# Mutating a minibinder against an SMI1/KNR4 family protein

Target, an SMI1/KNR4 family protein from Actinomycetes: MPSQHHPTGSSDDQLSIIDELTALPFPQQEGDRPGTNGGLSGPGYHLAVLRRSRDFWDDRSEEIVEAAEKELEADRDVLAAALTGRWGTPATVDLWPYLGFDDPDPDRTAPEPLGYLCNVAGSMQVWRLPSCDRWLALAVGQADPELPFELIAAVGEASSLPQ

Starting minibinder: SFLERNKNRYRMIAKFFGMMQGVHIPTRELEEILEEAMRQTRREVSEGDPVGQDVRIKEVLFEFVREYARRARQ

A model of the two together, with the target as the first chain:
């Protein structure tokens, strides 16, 4: 069977990355993680891109953009079903409140990873891990209109989410 | 500059304002709204006043998105 027809970043591969991230100690300083999947970690968080869409340098018609986003949302939903089987139903967390649109101090930023996530995505699905004081989130986001959409996994400490 | 460093945040704020108006703003039109809001804010508020720029661009974005939504309903 030709393996060249499978999409990169299969759900089994993505689950393996998530398992690694949820177990990985948080570093003392922000920095890039070593490895083939580029990512950022810092005190109390990890970020990883699990899959990217096409880019939009040459064509940003609404149909093309929406199709690409929906494709990644479908990938997210498959992954989310697997995580729900492991960890239970996620909460949907709106990221809009972390944008600071009502805050008179524009230099006040949300603690990471929420500061990054709110700039690229409107919401995320969050699982609280049953065996530790961490959470894992999935989001589909885009940093710039010409850039690919990204399926993002984030790990944080339980204290970094408001309850 | 302050506005450019925060451009992604203002884009997300504009999207949120569109959601509040019950409309989806296509990518091209959202970028046009954002760029014009940045230009107007730079004309009206000094680069040395980032607090004033932040307040002003949020007001401009809300106004531009509301006007977009009004036209889209017609």
């Amino acid at each position: 069977m030709p393996s060249q027809h499978h999409p990169t970043g299969s759900s089994d591969d993505q689950l393996s990355i998530i398992d690694e991230l949820t177990a990985l100690p948080f570093p003392q300083q922000e920095g890039d993680r070593p490895g083939t999947n580029g990512g950022l970690s810092g005190p109390g968080y990890h970020l990883a891109v699990l899959r990217r869409s096409r880019d939009f340098w040459d064509d940003r018609s609404e149909e093309i953009v929406e199709a690409a986003e929906k494709e990644l949302e479908a990938d997210r939903d498959v992954l989310a079903a697997a995580l729900t089987g492991r960890w239970g139903t996620p909460a949907t967390v709106d990221l809009w409140p972390y944008l600071g649109f009502d805050d008179p101090d524009p230099d006040r930023t949300a603690p990471e990873p929420l500061g990054y996530l709110c700039n690229v995505a409107g919401s995320m699905q969050v699982w609280r891990l049953p065996s530790c004081d961490r959470w894992l989130a999935l989001a589909v986001g885009q940093a710039d209109p010409e850039l690919p959409f990204e399926l993002i996994a984030a790990v944080g400490e339980a204290s970094s989410l408001p309850q | 500059s302050f506005l450019e460093r925060n451009k992604n945040r203002y884009r997300m704020i504009a999207k949120f304002f569109g959601m509040m108006q019950g409309v989806h703003i296509p990518t091209r039109e959202l970028e046009e709204i954002l760029e014009e809001a940045m230009r107007q804010t730079r004309r009206e508020v000094s680069e040395g006043d980032p607090v004033g720029q932040d307040v002003r661009i949020k007001e401009v974005l809300f106004e531009f998105v509301r006007e977009y939504a009004r036209r889209a309903r017609q």

All structures and mutation effects described here were computed, not measured.

## Candidate 1: D54N

With D54N, the binder's predicted hold on the target was essentially unchanged. In binder helix 3, D54 had rested against target P106. N54 kept that contact and added hydrogen bonds to the backbone of target D103 and P104. Bonds from binder H24 to target E62 and binder K58 to target F101 disappeared, perhaps cancelling the gain. The starting design remained the parent.

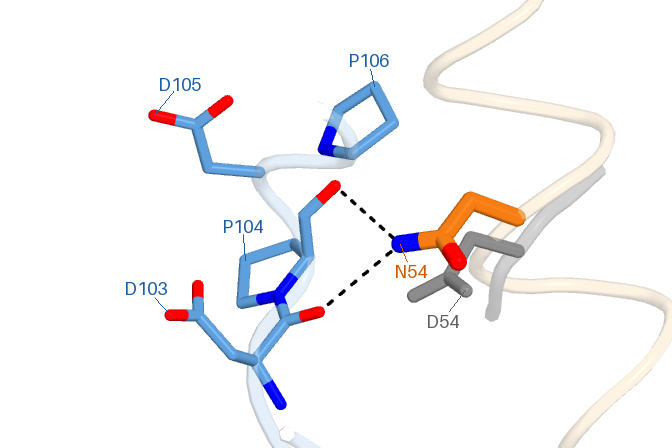
D54N, with the old side chain gray, the new one orange, and target D103, P104, D105 and P106 blue. Each close-up shows one of several predicted models, with close polar atoms joined by dashes; the discussion ignores those that don't recur across predictions.

## Candidate 2: N8Y

For N8Y, the computed binding verdict was strongly unfavorable. N8, in binder helix 1, had hydrogen-bonded to the backbone of target A143. The tyrosine variant could not be placed reliably, possibly because its ring needed more room than the site offered.

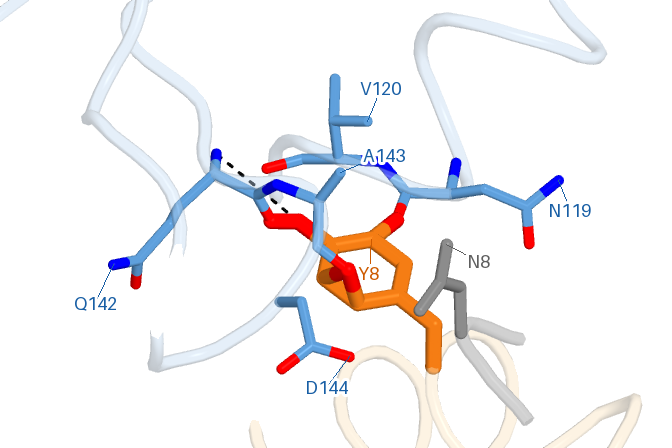
N8Y beside target N119, V120, Q142, A143 and D144.

## Candidate 3: P26E

For the P26E variant, the predicted strength of binding shrank. The binder's loop proline had only grazed target E62. Glutamate lay against that residue, bringing two negative charges together, so repulsion was a likely cause.

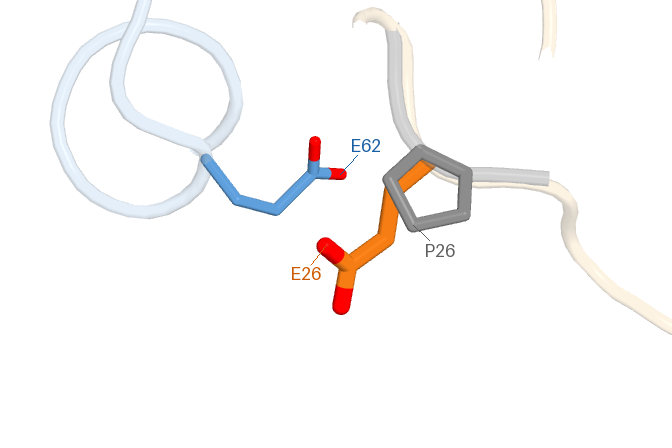
P26E beside target E62.

## Candidate 4: R11E

With R11E introduced, the modelled affinity fell sharply. R11, in binder helix 1, had leaned on target P145, and the variant had no dependable bound arrangement. Reversing the charge may have been costly near an acidic target loop containing D144.

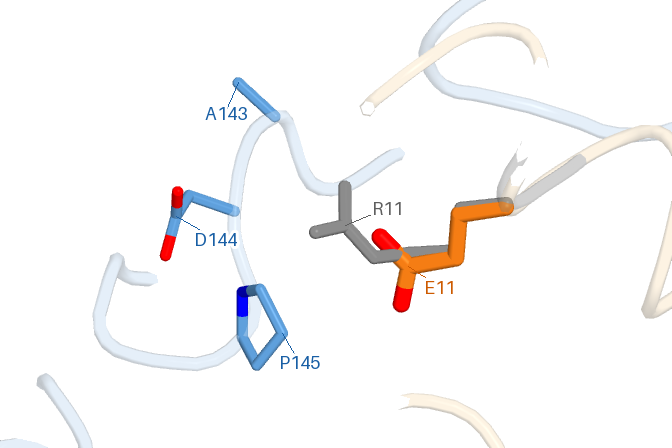
R11E overlaid on the parent's pose, with target A143, D144 and P145.

## Candidate 5: T27D

With T27D, the predicted hold loosened greatly. T27, in binder helix 2, had bonded to target E62 through its backbone. Aspartate could in principle do the same, so its negative charge was a plausible problem, though the variant's position was too uncertain to tell.

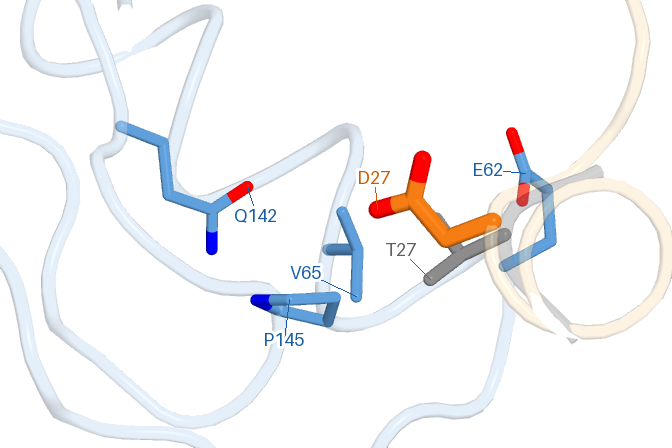
T27D overlaid on the parent's pose, with target E62, V65, Q142 and P145.

## Candidate 6: R11Q

The computed verdict on R11Q was strongly unfavorable. Arginine had contacted target P145, whereas glutamine yielded no trustworthy complex. A neutral polar side chain apparently could not replace arginine's charge or reach.

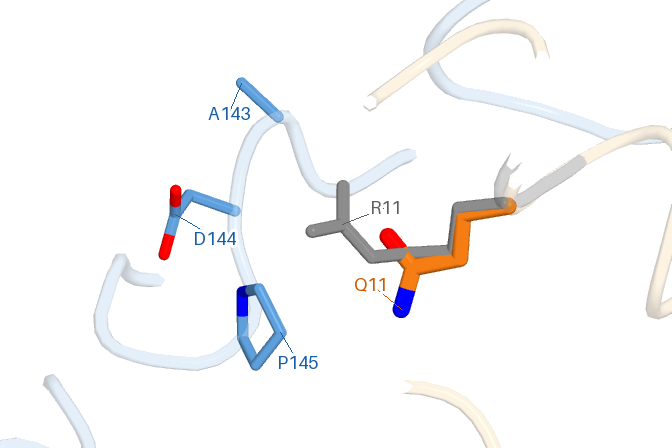
R11Q on the parent's pose, near target A143, D144 and P145.

## Candidate 7: K58R

For the K58R variant, predicted binding strength persisted at about the parent's level. K58, in binder helix 3, had lain against target F101 and bonded to the backbone of G100 and F101. Arginine bonded to the backbone of target L99 instead, while binder R9 lost its bond there and binder T27 gained contact with target P145. These exchanges seemed to balance, and K58 was kept.

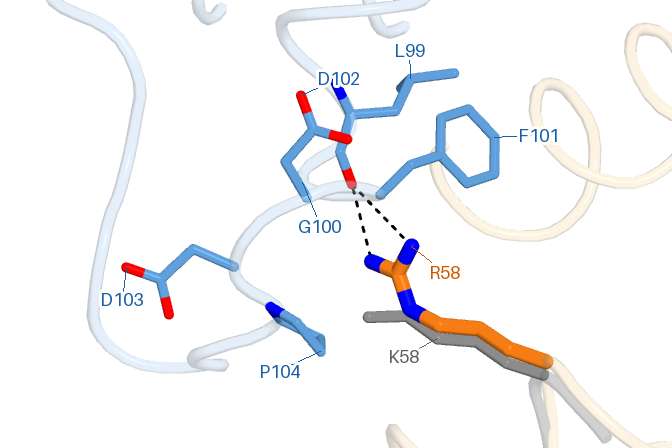
K58R beside the target stretch from L99 to P104.

## Candidate 8: R11M

With R11M introduced, the expected affinity dropped steeply. Methionine resembles the nonpolar stem of arginine and might have covered target P145 similarly, yet no reliable binding position emerged. This suggested that arginine's charged tip mattered.

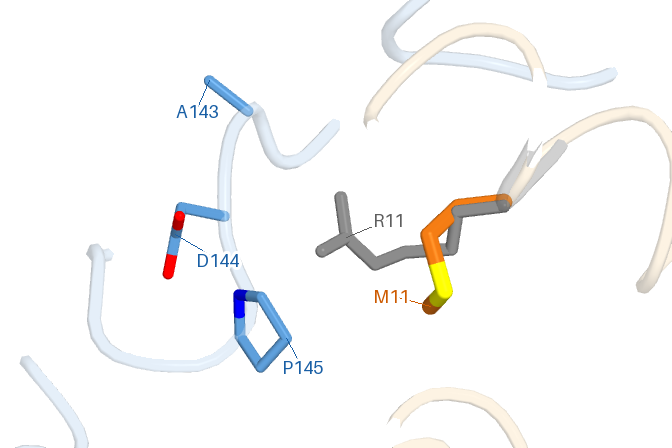
R11M superimposed on the parent's pose, with target A143, D144 and P145.

## Candidate 9: E31D

With E31D, the modelled hold loosened. E31, in binder helix 2, had sat against target P145, but D31 made no consistent target contact. Aspartate kept the charge and, being one carbon shorter, probably lacked the reach.

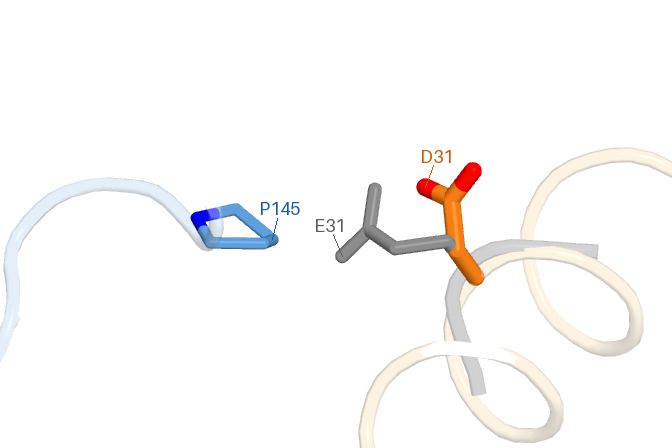
E31D near target P145.

## Candidate 10: N8F

For N8F, the predicted binding verdict was strongly unfavorable. Phenylalanine's side chain could not reproduce asparagine's hydrogen bond to target A143, and the complex was poorly defined. As with tyrosine, bulk was a likely obstacle.

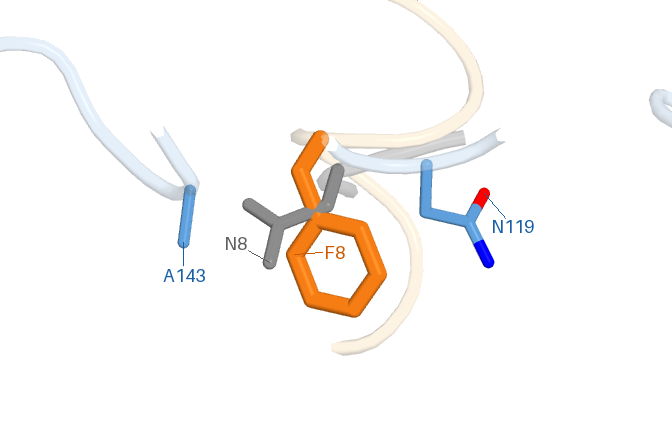
N8F with target N119 and A143.

## Candidate 11: R11L

For the R11L variant, computed binding strength shrank greatly. The binder could not be positioned well enough to say whether leucine still met target P145. Acidic, polar and hydrophobic replacements had all fared badly, pointing to a need for arginine's charge, length or hydrogen bonding.

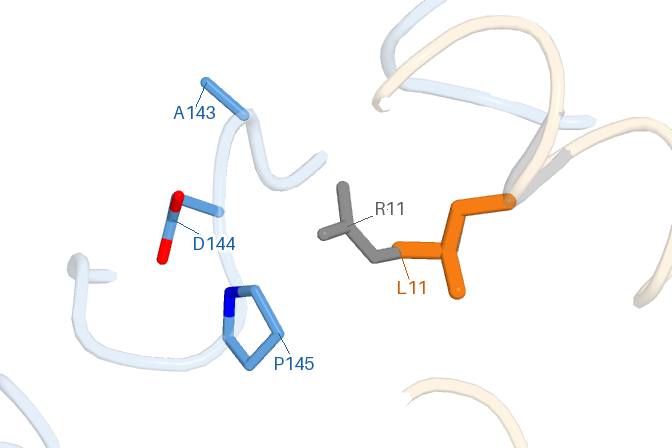
R11L laid onto the parent's pose, with target A143, D144 and P145.

## Candidate 12: I13M

With I13M introduced, the predicted affinity rose sharply. In binder helix 1, both isoleucine and methionine nestled against target L99 and F101, so the contacts alone did not explain the gain. The flexible, unbranched methionine may have fitted this hydrophobic surface more closely. This candidate became the parent.

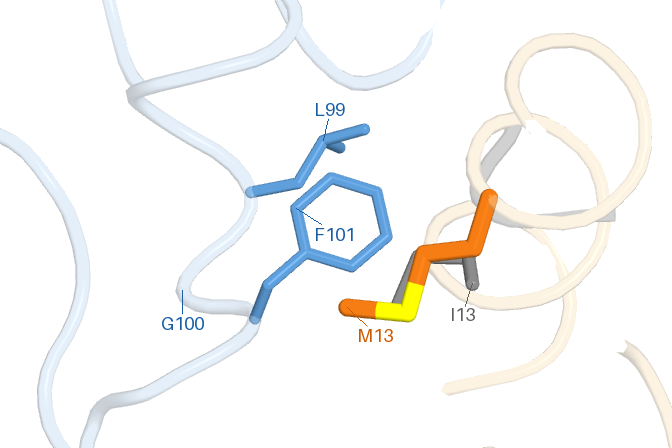
I13M beside target L99, G100 and F101.

## Candidate 13: E31M

With E31M added to the new parent, the expected hold loosened greatly. Glutamate had contacted target P145, while methionine left the binder's placement unresolved. Taken with E31D, this suggested that both length and the carboxylate mattered.

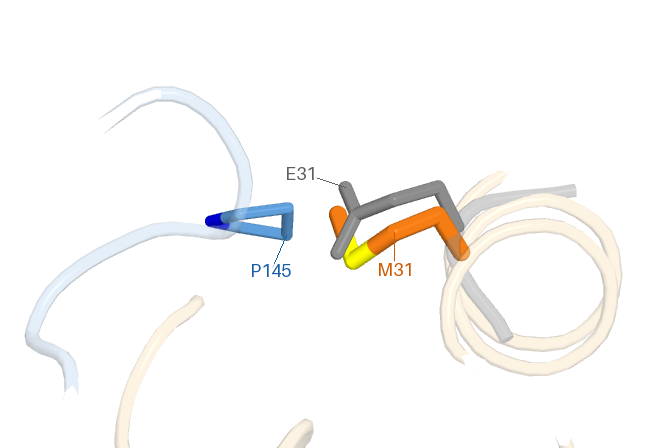
E31M near target P145.

## Candidate 14: H24Y

The computed verdict on H24Y was neutral. In this parent, the binder's loop histidine only brushed target E62 and E66, and tyrosine only brushed E62. Neither ring appeared to contribute much, and H24 stayed.

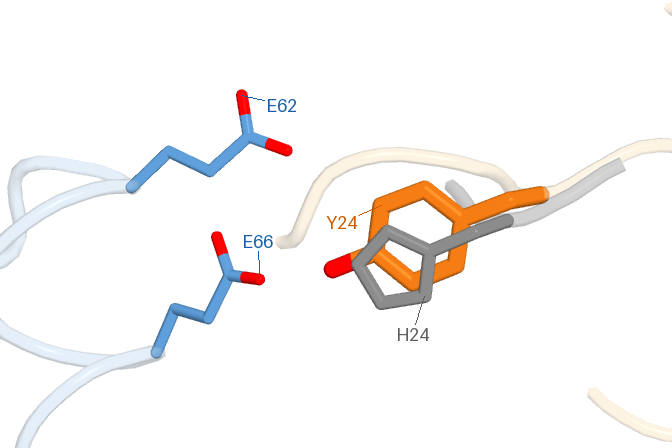
H24Y with target E62 and E66.

## Candidate 15: N8L

For the N8L variant, predicted binding strength shrank substantially. Leucine pressed against target A143 in place of asparagine's hydrogen bond, and binder R9 gained a bond to the backbone of target P106. These new contacts apparently could not offset a larger nonpolar group in a tight site.

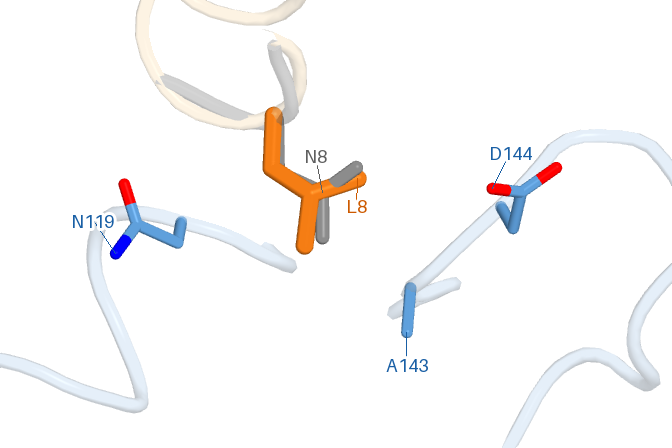
N8L beside target N119, A143 and D144.

## Candidate 16: N8A

With N8A introduced, the modelled affinity rose. Alanine gave up the hydrogen bond to the backbone of target A143 and only skimmed N119 and A143, but binder R11 now bonded to that backbone. The small side chain may have made room for arginine, which would also fit the losses with tyrosine, phenylalanine and leucine. N8A joined I13M in the parent.

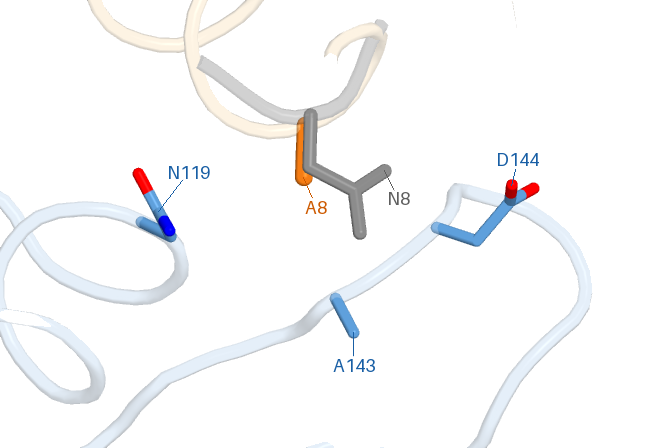
N8A beside target N119, A143 and D144.

## Candidate 17: F16Y

With F16Y, the predicted hold loosened greatly. Both rings, in binder helix 1, lay against target W96 and F101, but the variant lost the bond from binder R11 to target A143. The added hydroxyl may have suited this aromatic patch poorly and shifted the helix. F16 was retained.

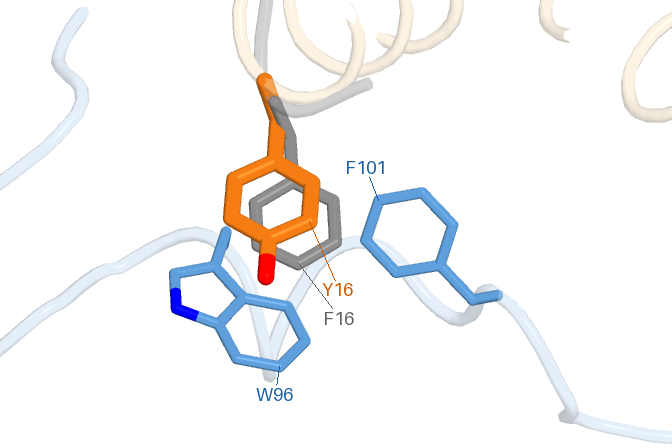
F16Y with target W96 and F101.

## The resulting design

The best design carried N8A and I13M. It had a confidently modelled interface and was predicted to bind far better than the starting design.

Final sequence: SFLERNKARYRMMAKFFGMMQGVHIPTRELEEILEEAMRQTRREVSEGDPVGQDVRIKEVLFEFVREYARRARQ

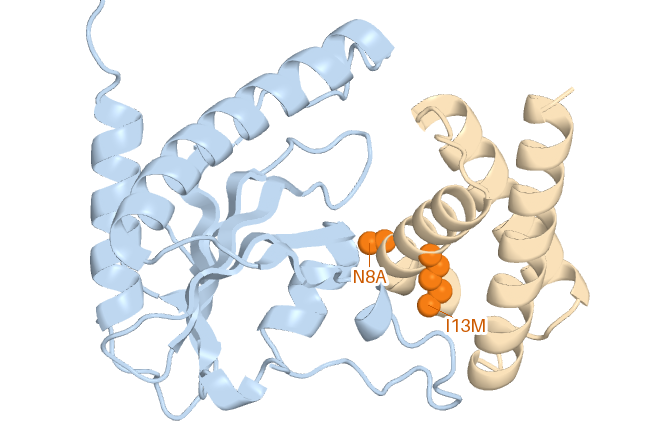
The final complex, with the target pale blue, the binder pale orange, and the N8A and I13M side chains as orange spheres.

## What this target wants from a binder

The predictions favored hydrophobic side chains along binder helix 1, facing target W96, L99 and F101. Binder M12 spanned target W96, L99 and N119 through A121, while binder F16 bridged W96 and F101. Binder K15 and M19 also met W96, and binder F17 met F101. Methionine was much preferred to isoleucine at binder position 13, as was phenylalanine to tyrosine at 16.

At the target's A143 to P145 loop, the predictions favored a small residue at binder position 8 beside arginine at 11, which bonded to the A143 backbone and rested on P145. Glutamate at binder position 31 also reached P145 and did better than aspartate or methionine.

Binder R9 and K58 supplied hydrogen bonds to the target backbone from L99 to F101, and binder F2, V51 and D54 gathered around target P106. Of these, only positions 54 and 58 were varied, and each tolerated a conservative mutation without benefit.

The changes to avoid, according to the predictions, were bulk at binder position 8, replacement of R11 or E31, a hydroxyl on F16, and acidic side chains at positions 26 and 27 near target E62.